# Nanobody edits against GrpE from Chloroflexota, one residue at a time

The residue to notice on this target is an arginine near the end of the chain. It sits on a strand, carries a full positive charge, and is touched by three separate residues of the starting nanobody. The target is the protein GrpE from Chloroflexota (the sequence may be one domain of it). GrpE is best known as the nucleotide exchange factor that helps the chaperone DnaK cycle.

Everything here is computed, not measured: the structures are predictions, and each design is judged on how its binding interface looks in them.

Target, GrpE: MKGTIHRGENGVSEQDTIRSDAAEAAAAAEETAESPAPEAANGASETVSREHFEAVQAQAQQYMQGWQRERAEFANFKRRVERERTETYQHASADVIKQLLPIIDDFERAMANIPEELNDNPWVSGVSMIGKKFERLLEHFSVTAIDPTGQPFNAEKHEAVIMDESDTVESGHVIETLQRGYIVGDRVIRPALVRVAR

Starting nanobody: QVQLQESGGGLVQPGGSLRLSCAASGSIDGIFLMGWYRQAPGKQREQVATINSFGKIKYADSVKGRFTISRDNAKNTVYLQMNSLKPEDTAVYYCNAIVLDPSGKTQESWGQGTQVTVSS

The two are predicted to dock like this:
Amino acid sequence: MKGTIHRGENGVSEQDTIRSDAAEAAAAAEETAESPAPEAANGASETVSREHFEAVQAQAQQYMQGWQRERAEFANFKRRVERERTETYQHASADVIKQLLPIIDDFERAMANIPEELNDNPWVSGVSMIGKKFERLLEHFSVTAIDPTGQPFNAEKHEAVIMDESDTVESGHVIETLQRGYIVGDRVIRPALVRVAR
Amino acid sequence: QVQLQESGGGLVQPGGSLRLSCAASGSIDGIFLMGWYRQAPGKQREQVATINSFGKIKYADSVKGRFTISRDNAKNTVYLQMNSLKPEDTAVYYCNAIVLDPSGKTQESWGQGTQVTVSS
Repeated sequence: MKGTIHRGENGVSEQDTIRSDAAEAAAAAEETAESPAPEAANGASETVSREHFEAVQAQAQQYMQGWQRERAEFANFKRRVERERTETYQHASADVIKQLLPIIDDFERAMANIPEELNDNPWVSGVSMIGKKFERLLEHFSVTAIDPTGQPFNAEKHEAVIMDESDTVESGHVIETLQRGYIVGDRVIRPALVRVAR
Repeated sequence: QVQLQESGGGLVQPGGSLRLSCAASGSIDGIFLMGWYRQAPGKQREQVATINSFGKIKYADSVKGRFTISRDNAKNTVYLQMNSLKPEDTAVYYCNAIVLDPSGKTQESWGQGTQVTVSS
């Protein structure tokens, strides 16, 4: 959601504006439905024809049915717009996360290549905690890794960059993951780069 | 754009050793995979050893325990130490790399090959 917008509420979403107009129209229609014509004048005829009364009543029922239809349509519109707003936030967040992925990749590679003589170094242990912070950041945005080593190749989530013969991995399966992919919900932020068995 | 330069091949007696080198040069933003393949006369090219950007190594079963792949990231160079060589190791050895170019595309590159001959 965009930040708070207090432009005399003129900057409210189109949805909110439409809802307010519909509610005001319904209220106004009910006010005008109380025609002054039925109020009797002193000493004058207070009658209206039955045909006139029934015509007004039928018109009022038509307005009610129309109002109920518009109310249902507005409720459906409101649900759709809220869903779209949530999806827009997720897409924008995913785009930002996608820009961070190369940095996360570089950090993972650096940590995977630490010389063995440094494995117990407290400074290295402290630096490795940055990786946990990246994991928490991804978790906060509901981003999960795609690391499909050993699994069947899936063109929707994986990108095959090399096809190799393999004695140990079944044809059409991933031999190894060369770069992790990432997904949020149904959206693949970045496919995994994989080596696939021929 | 990316060029692979192999060296270190030659003629050696059975039981001998050779060390192959492959240096990658050109416009490279990263290397996902480097390794060695070989092709003997009348046979298909086969994987010998690979090392990925995480340091994970894979060997063909026929060379396990005899060959060692290593790399120098500062020089973009991979090495293949070949010990206890057998006549069946005779082949042209090719360097292969999967790299990321500056435009963000992945590319596969091959070297020209270096001959290894194991014969008495």

Numbering simply counts along each chain shown, so it won't match the usual antibody schemes. Both chains have a Glu108, so watch which one is meant.

That arginine is the target's Arg195. In the starting model, the binder's Leu33 packs against it, Gln47 hydrogen-bonds to it, and Thr50 does both. Nearby, the binder's Asn52 hydrogen-bonds to the target's Glu176, and Lys58 lies against Ile175 and Glu176. Binder Phe54 reaches a helix, covering Glu108, Arg109 and Ala112, while Phe32 and Ile98 meet greasy strand and loop residues. Each design below is compared with the parent sequence, meaning the best one so far.

## Phenylalanine 54 to tyrosine

This edit in the binder's CDR2 is predicted to be neutral, so the parent sequence stays. Phe54 packs on the target's Glu108, Arg109 and Ala112, and Tyr54 packs on the same three. The likely reason is that tyrosine keeps the aromatic ring, and the added hydroxyl neither gains nor costs anything visible.

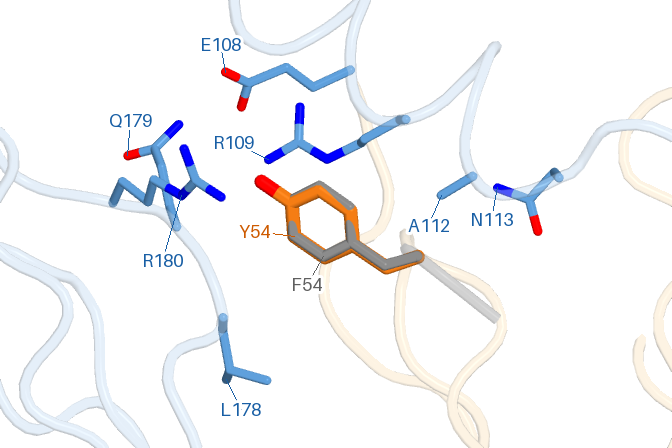
Phenylalanine 54 to tyrosine beside the target's Glu108, Arg109 and Ala112, with the old side chain in gray, the new one in orange and target residues in blue. The close-ups each come from a single predicted structure, whose polar contacts are dashed; the text goes by what most predictions agree on, which may be fewer bonds.

## Leucine 33 to phenylalanine

This CDR1 edit is far inferior by the score, and the parent sequence is kept. Leu33 packs on the target's Leu178 and Arg195. With Phe33, the model can't place the nanobody with any confidence, so there are no new contacts to read. Phenylalanine is just as greasy but larger, so size is the likelier problem.

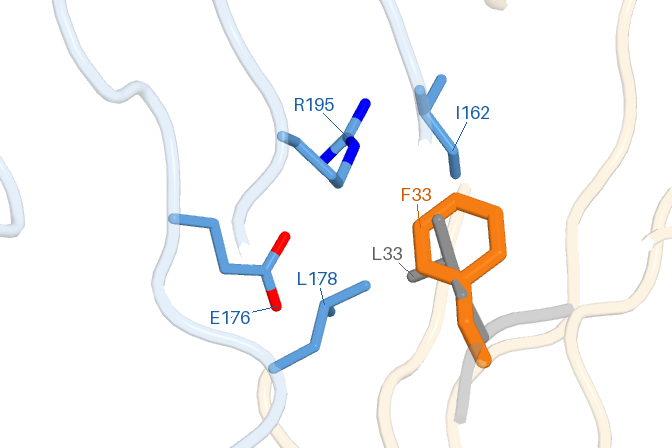
Leucine 33 to phenylalanine, with the target's Leu178 and Arg195 among the residues drawn.

## Threonine 50 to lysine

The edit is in CDR2, and it is predicted to be strongly deleterious; the parent sequence stands. Thr50 both hydrogen-bonds to and packs on the target's Arg195. Lysine puts a positive charge next to that positive arginine, and repulsion probably contributes. The prediction loses its firm docking arrangement altogether.

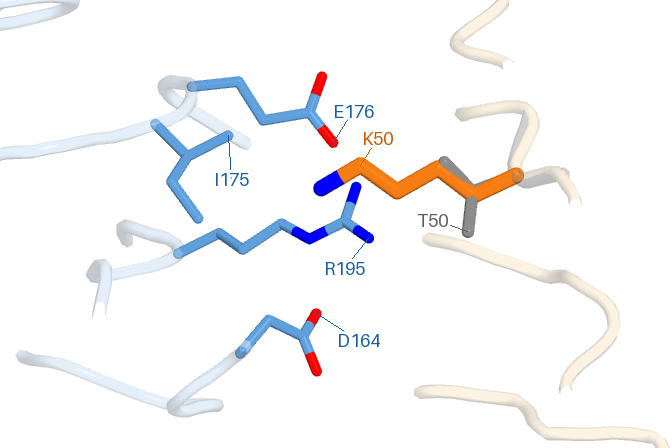
Threonine 50 to lysine, laid onto the earlier design's pose, near the target's Arg195, Glu176 and Asp164.

## Serine 53 to tyrosine

Here a small CDR2 residue becomes a large aromatic one, and the design is predicted to bind much more weakly. The parent sequence carries on. Ser53 packs on the target's Arg109, and its backbone hydrogen-bonds to Asn113. No reliable pose comes back for Tyr53. Crowding is a reasonable inference, since the serine already sits close to the helix.

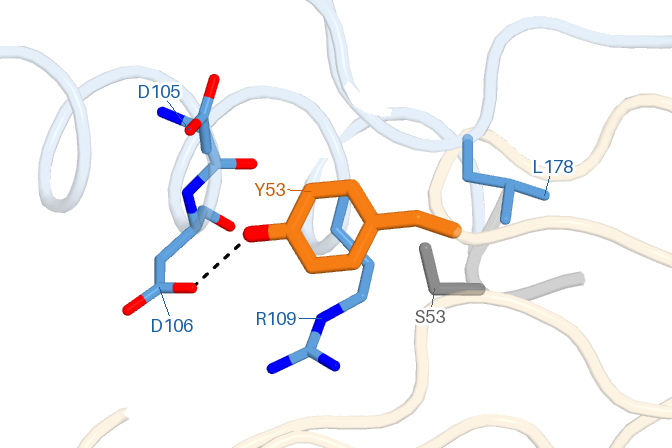
Serine 53 to tyrosine, with the target's Arg109 and Leu178 among the residues drawn.

## Phenylalanine 54 to glutamate

Back at position 54, this edit brings a large predicted loss, and the parent sequence is unchanged. Phe54 covers the target's Glu108, Arg109 and Ala112. Glu54 gives up the aromatic surface and adds a negative charge near the target's own Glu108. Arg109 could in principle offset that, but the model finds no dependable arrangement.

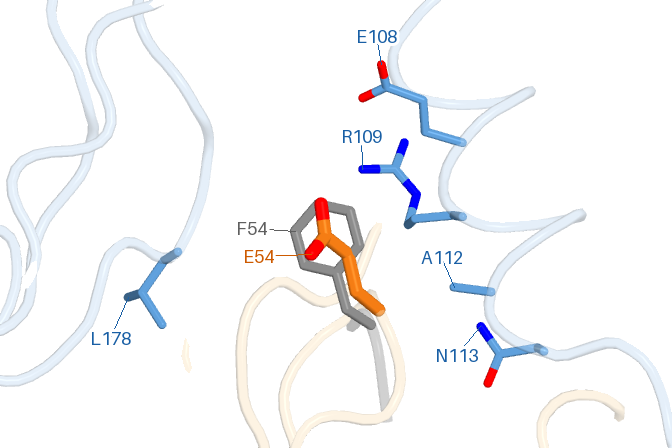
Phenylalanine 54 to glutamate beside the target's Glu108, Arg109 and Ala112.

## Leucine 33 to threonine

This edit is predicted to diminish binding severely, so the parent sequence remains. Leu33 lies against the target's Leu178 and the side of Arg195. Threonine is smaller and more polar, so it probably offers too little greasy surface there. Once more, the predicted complex isn't one to trust.

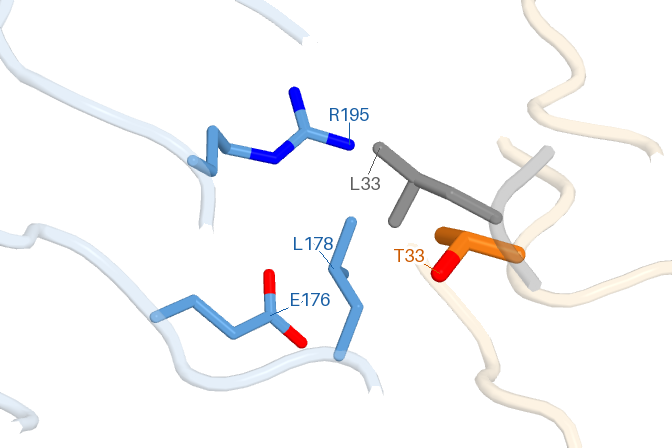
Leucine 33 to threonine, with the target's Leu178, Arg195 and Glu176.

## Phenylalanine 54 to valine

This design is far inferior by the score, and the parent sequence holds. Valine is still hydrophobic, but it is much smaller than phenylalanine and has no ring. Where Phe54 spans the target's Glu108, Arg109 and Ala112, Val54 leaves the model without a convincing pose. Greasiness alone seems not to be enough here.

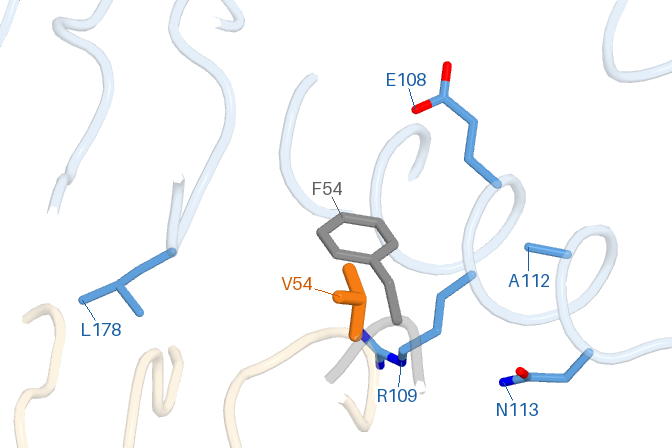
Phenylalanine 54 to valine near the target's Glu108, Arg109 and Ala112.

## Glutamate 108 to asparagine

This edit, in the binder's CDR3, is predicted to boost binding by a large margin, and it is carried forward into the parent sequence. The binder's Glu108 makes only marginal contact with the target's Ile162. Asn108 instead hydrogen-bonds to the backbone of the target's Val161. Asparagine is similar in size to glutamate but uncharged, so losing the negative charge may help along with the new bond.

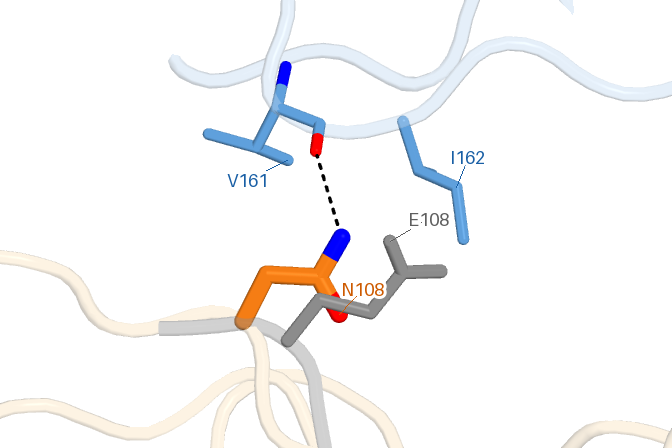
Binder glutamate 108 to asparagine, with the target's Val161 and Ile162.

## Threonine 106 to leucine

Now on the Asn108 parent sequence, this CDR3 edit is predicted to bind far more weakly and is dropped. Thr106 has only slight contact with the target's Val161 and Leu193, while Leu106 packs properly on Leu193. Binder Asp61 also comes to rest against the target's Asp167. The losses are broader: Phe32 leaves Gln179, Ile98 leaves Val161, and Asn108 loses its hydrogen bond to the Val161 backbone. The bulkier leucine may be disturbing its neighbors.

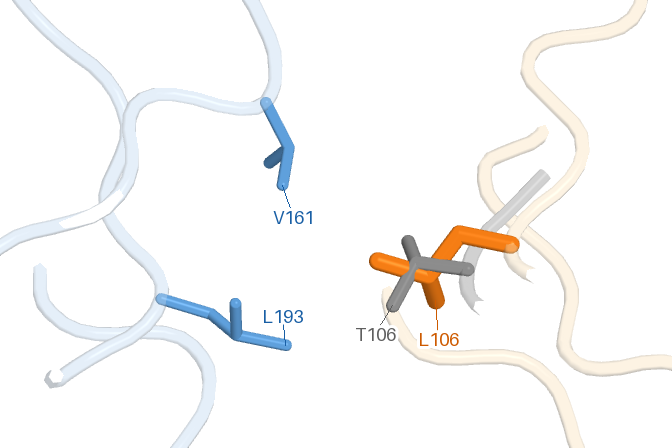
Threonine 106 to leucine, with the target's Val161 and Leu193.

## Phenylalanine 54 to tyrosine, with Asn108 in place

The same edit on the newer parent sequence is again predicted to be neutral, and it isn't kept. Tyr54 covers the target's Glu108, Arg109 and Ala112 just as Phe54 does. Binder Asn52 now also packs on the target's Glu176, without a visible payoff. The shared aromatic ring remains the simplest explanation.

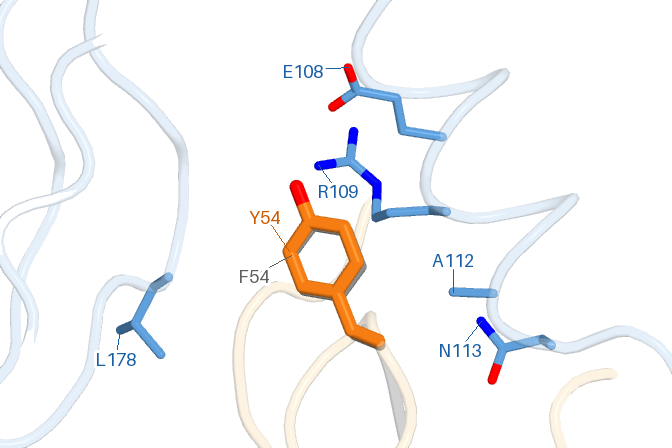
Phenylalanine 54 to tyrosine on the Asn108 parent sequence, beside the target's Glu108, Arg109 and Ala112.

## Phenylalanine 32 to tyrosine

This CDR1 edit makes essentially no difference by the score, so the parent sequence stays as it is. Phe32 packs on the target's Gln179 and Leu193. Tyr32 keeps both contacts and adds a hydrogen bond to Gln179. On paper that looks like an improvement, but the contacts don't show why it brings no predicted gain.

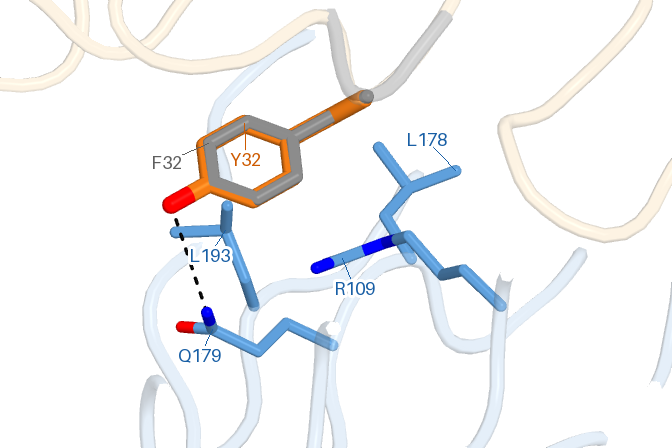
Phenylalanine 32 to tyrosine, with the target's Gln179 and Leu193 among the residues drawn.

## Asparagine 108 to aspartate

This edit is predicted to be strongly deleterious, and Asn108 stays in the parent sequence. Asn108 hydrogen-bonds to the backbone of the target's Val161; Asp108 has only a faint contact there. Binder Ser53 picks up a hydrogen bond to the target's Arg109, which doesn't rescue the design. Aspartate is nearly the same size as asparagine but negatively charged, so the charge is the likely culprit, in line with the weaker showing of the original glutamate.

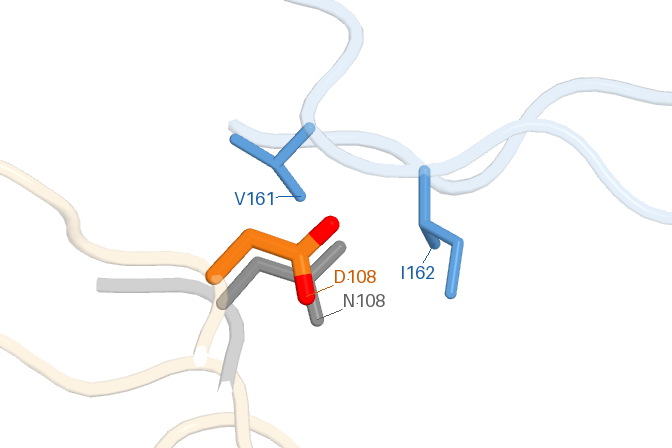
Asparagine 108 to aspartate, with the target's Val161 and Ile162.

## Phenylalanine 32 to leucine

This design is superior by the score, a plain predicted gain, and Leu32 joins Asn108 in the parent sequence. Phe32 packs on the target's Gln179 and Leu193, whereas Leu32 packs on Leu178. Binder Ser53 gains a hydrogen bond to the target's Arg109, while Asn108 loses its bond to the Val161 backbone. With contacts both won and lost, the reason isn't settled; a smaller, flexible greasy side chain may simply suit this spot.

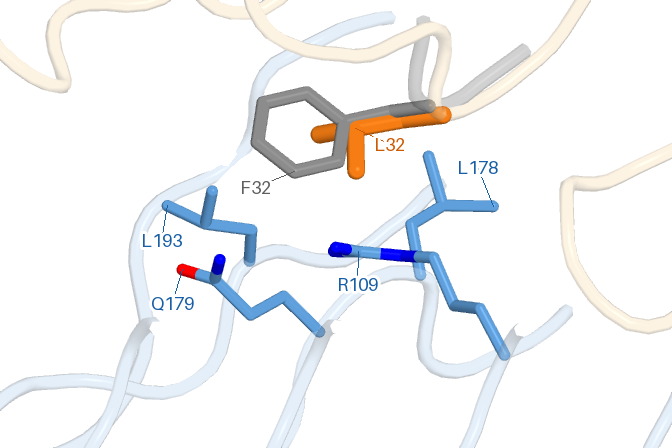
Phenylalanine 32 to leucine, with the target's Leu178, Gln179, Leu193 and Arg109.

## Phenylalanine 54 to tyrosine, with Leu32 and Asn108 in place

On this parent sequence too, the edit leaves predicted binding about where it was, and Phe54 is retained. The old and new side chains pack on the same target residues: Glu108, Arg109 and Ala112. The extra hydroxyl shows no contact of its own, so the ring presumably does the work either way.

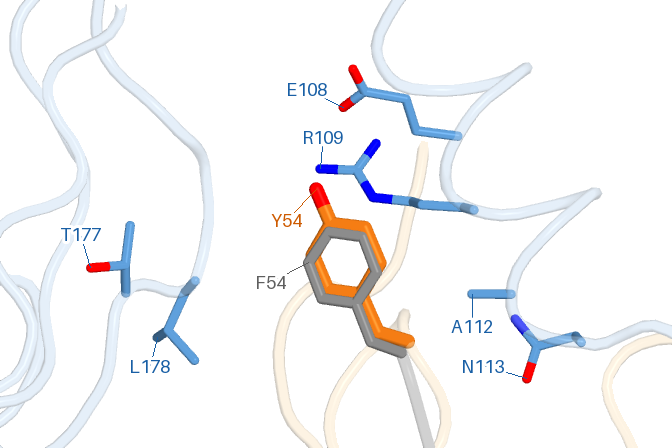
Phenylalanine 54 to tyrosine on the Leu32 and Asn108 parent sequence, beside the target's Glu108, Arg109 and Ala112.

## Lysine 58 to aspartate

This CDR2 edit reverses a charge, yet it is predicted to be neutral, and the parent sequence keeps its lysine. Lys58 packs on the target's Ile175 and Glu176. Asp58 forms a salt bridge with Arg195 instead, a natural pairing of opposite charges. Meanwhile, Leu33 and Thr50 stop packing on that arginine, so the new attraction may be paid for by lost contact.

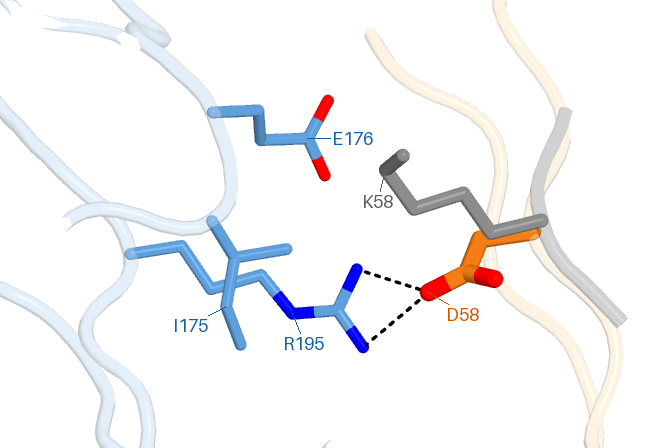
Lysine 58 to aspartate, with the target's Ile175, Glu176 and Arg195.

## Threonine 106 to proline

This edit comes out level with the parent sequence by the score, so Thr106 stays. In this parent sequence Thr106 packs on the target's Val161; Pro106 keeps that contact and adds Leu193. The extra greasy contact brings no predicted gain, and the contacts don't say why.

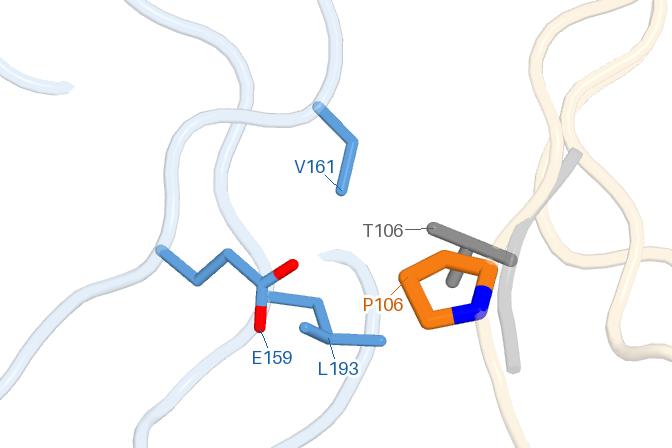
Threonine 106 to proline, with the target's Val161, Leu193 and Glu159.

## Asparagine 52 to arginine

This CDR2 edit is predicted to diminish binding drastically, and the parent sequence is retained. Asn52 hydrogen-bonds to the target's Glu176. An arginine should be attracted to that glutamate, so charge doesn't account for the result. The much longer side chain may not fit, but with no trustworthy pose that stays a guess.

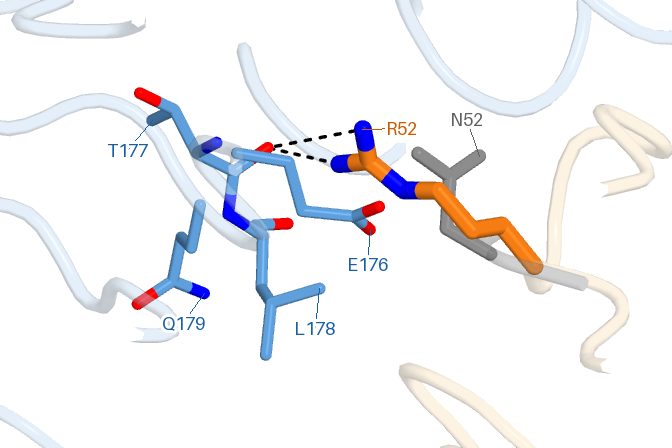
Asparagine 52 to arginine, with the target's Glu176, Leu178 and Gln179 among the residues drawn.

## Serine 53 to tryptophan

This design is inferior by the score, a clear predicted loss though not an extreme one, and Ser53 stays. Ser53 hydrogen-bonds to and packs on the target's Arg109, and its backbone bonds to Asn113. Trp53 keeps the packing and the Asn113 bond, and gains a hydrogen bond to the backbone of Leu178. It loses the bond to Arg109, and neighboring Phe54 no longer packs on the target's Glu108. Bulk at this position again looks unhelpful.

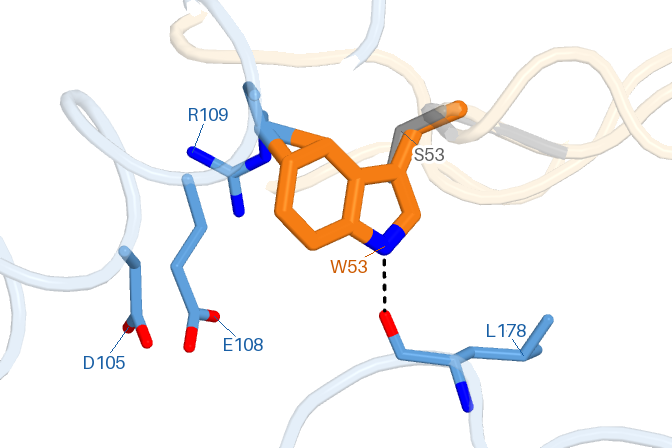
Serine 53 to tryptophan, with the target's Arg109, Glu108 and Leu178 among the residues drawn.

## Where the sequence ends up

The best design is the starting nanobody with two edits, phenylalanine 32 to leucine and glutamate 108 to asparagine. It is far superior to the start by the score, and its predicted interface is confident. Whether it binds in reality is unknown.

Best design: QVQLQESGGGLVQPGGSLRLSCAASGSIDGILLMGWYRQAPGKQREQVATINSFGKIKYADSVKGRFTISRDNAKNTVYLQMNSLKPEDTAVYYCNAIVLDPSGKTQNSWGQGTQVTVSS

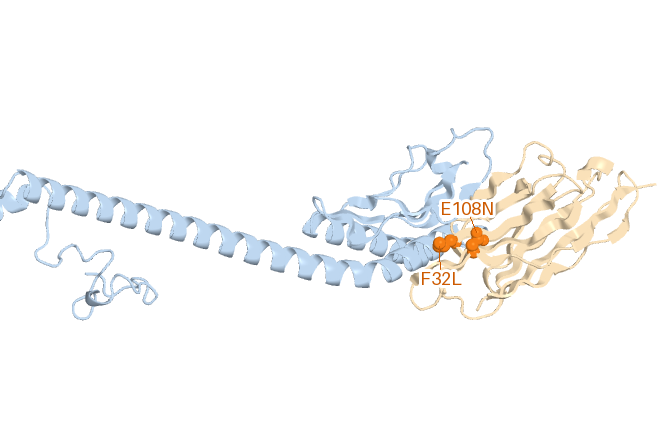
The whole predicted complex, with the target in pale blue, the binder in pale orange and the side chains at positions 32 and 108, which differ from the start, as orange spheres.

## What this target wants from a binder

For the target's helix, the predictions favor an aromatic side chain at binder position 54, against Glu108, Arg109 and Ala112. Phenylalanine and tyrosine are interchangeable there on three different parent sequences, while valine and glutamate both fail badly. Next door, position 53 favors a small residue: serine outranks both tyrosine and tryptophan.

Around the target's Leu178 and Arg195, leucine is favored at position 33, with larger phenylalanine and more polar threonine both far behind. Threonine suits position 50, and lysine beside Arg195 is best avoided. Asparagine 52, facing Glu176, is worth keeping, though arginine is the only alternative tried. Position 58 is tolerant: lysine and aspartate score alike through quite different contacts.

At position 32, leucine is favored over phenylalanine and tyrosine. At position 108, neutral asparagine is favored over both acids, so avoid negative charge there. Its hydrogen bond to Val161 can't be the whole story, because the bond disappears from the model when Leu32 arrives and the score still improves. At position 106, threonine and proline do equally well and leucine does poorly, although proline and leucine were tried on different parent sequences.

The broader lesson is that an added contact isn't automatically a predicted gain. Tyr32, Asp58, Leu106 and Trp53 all pick up something new, and none of them outranks its parent sequence. What the predictions favor is a set of side chains that fit together: a ring on the helix, a leucine by Arg195, small or modest polar residues between them, and no negative charge at position 108.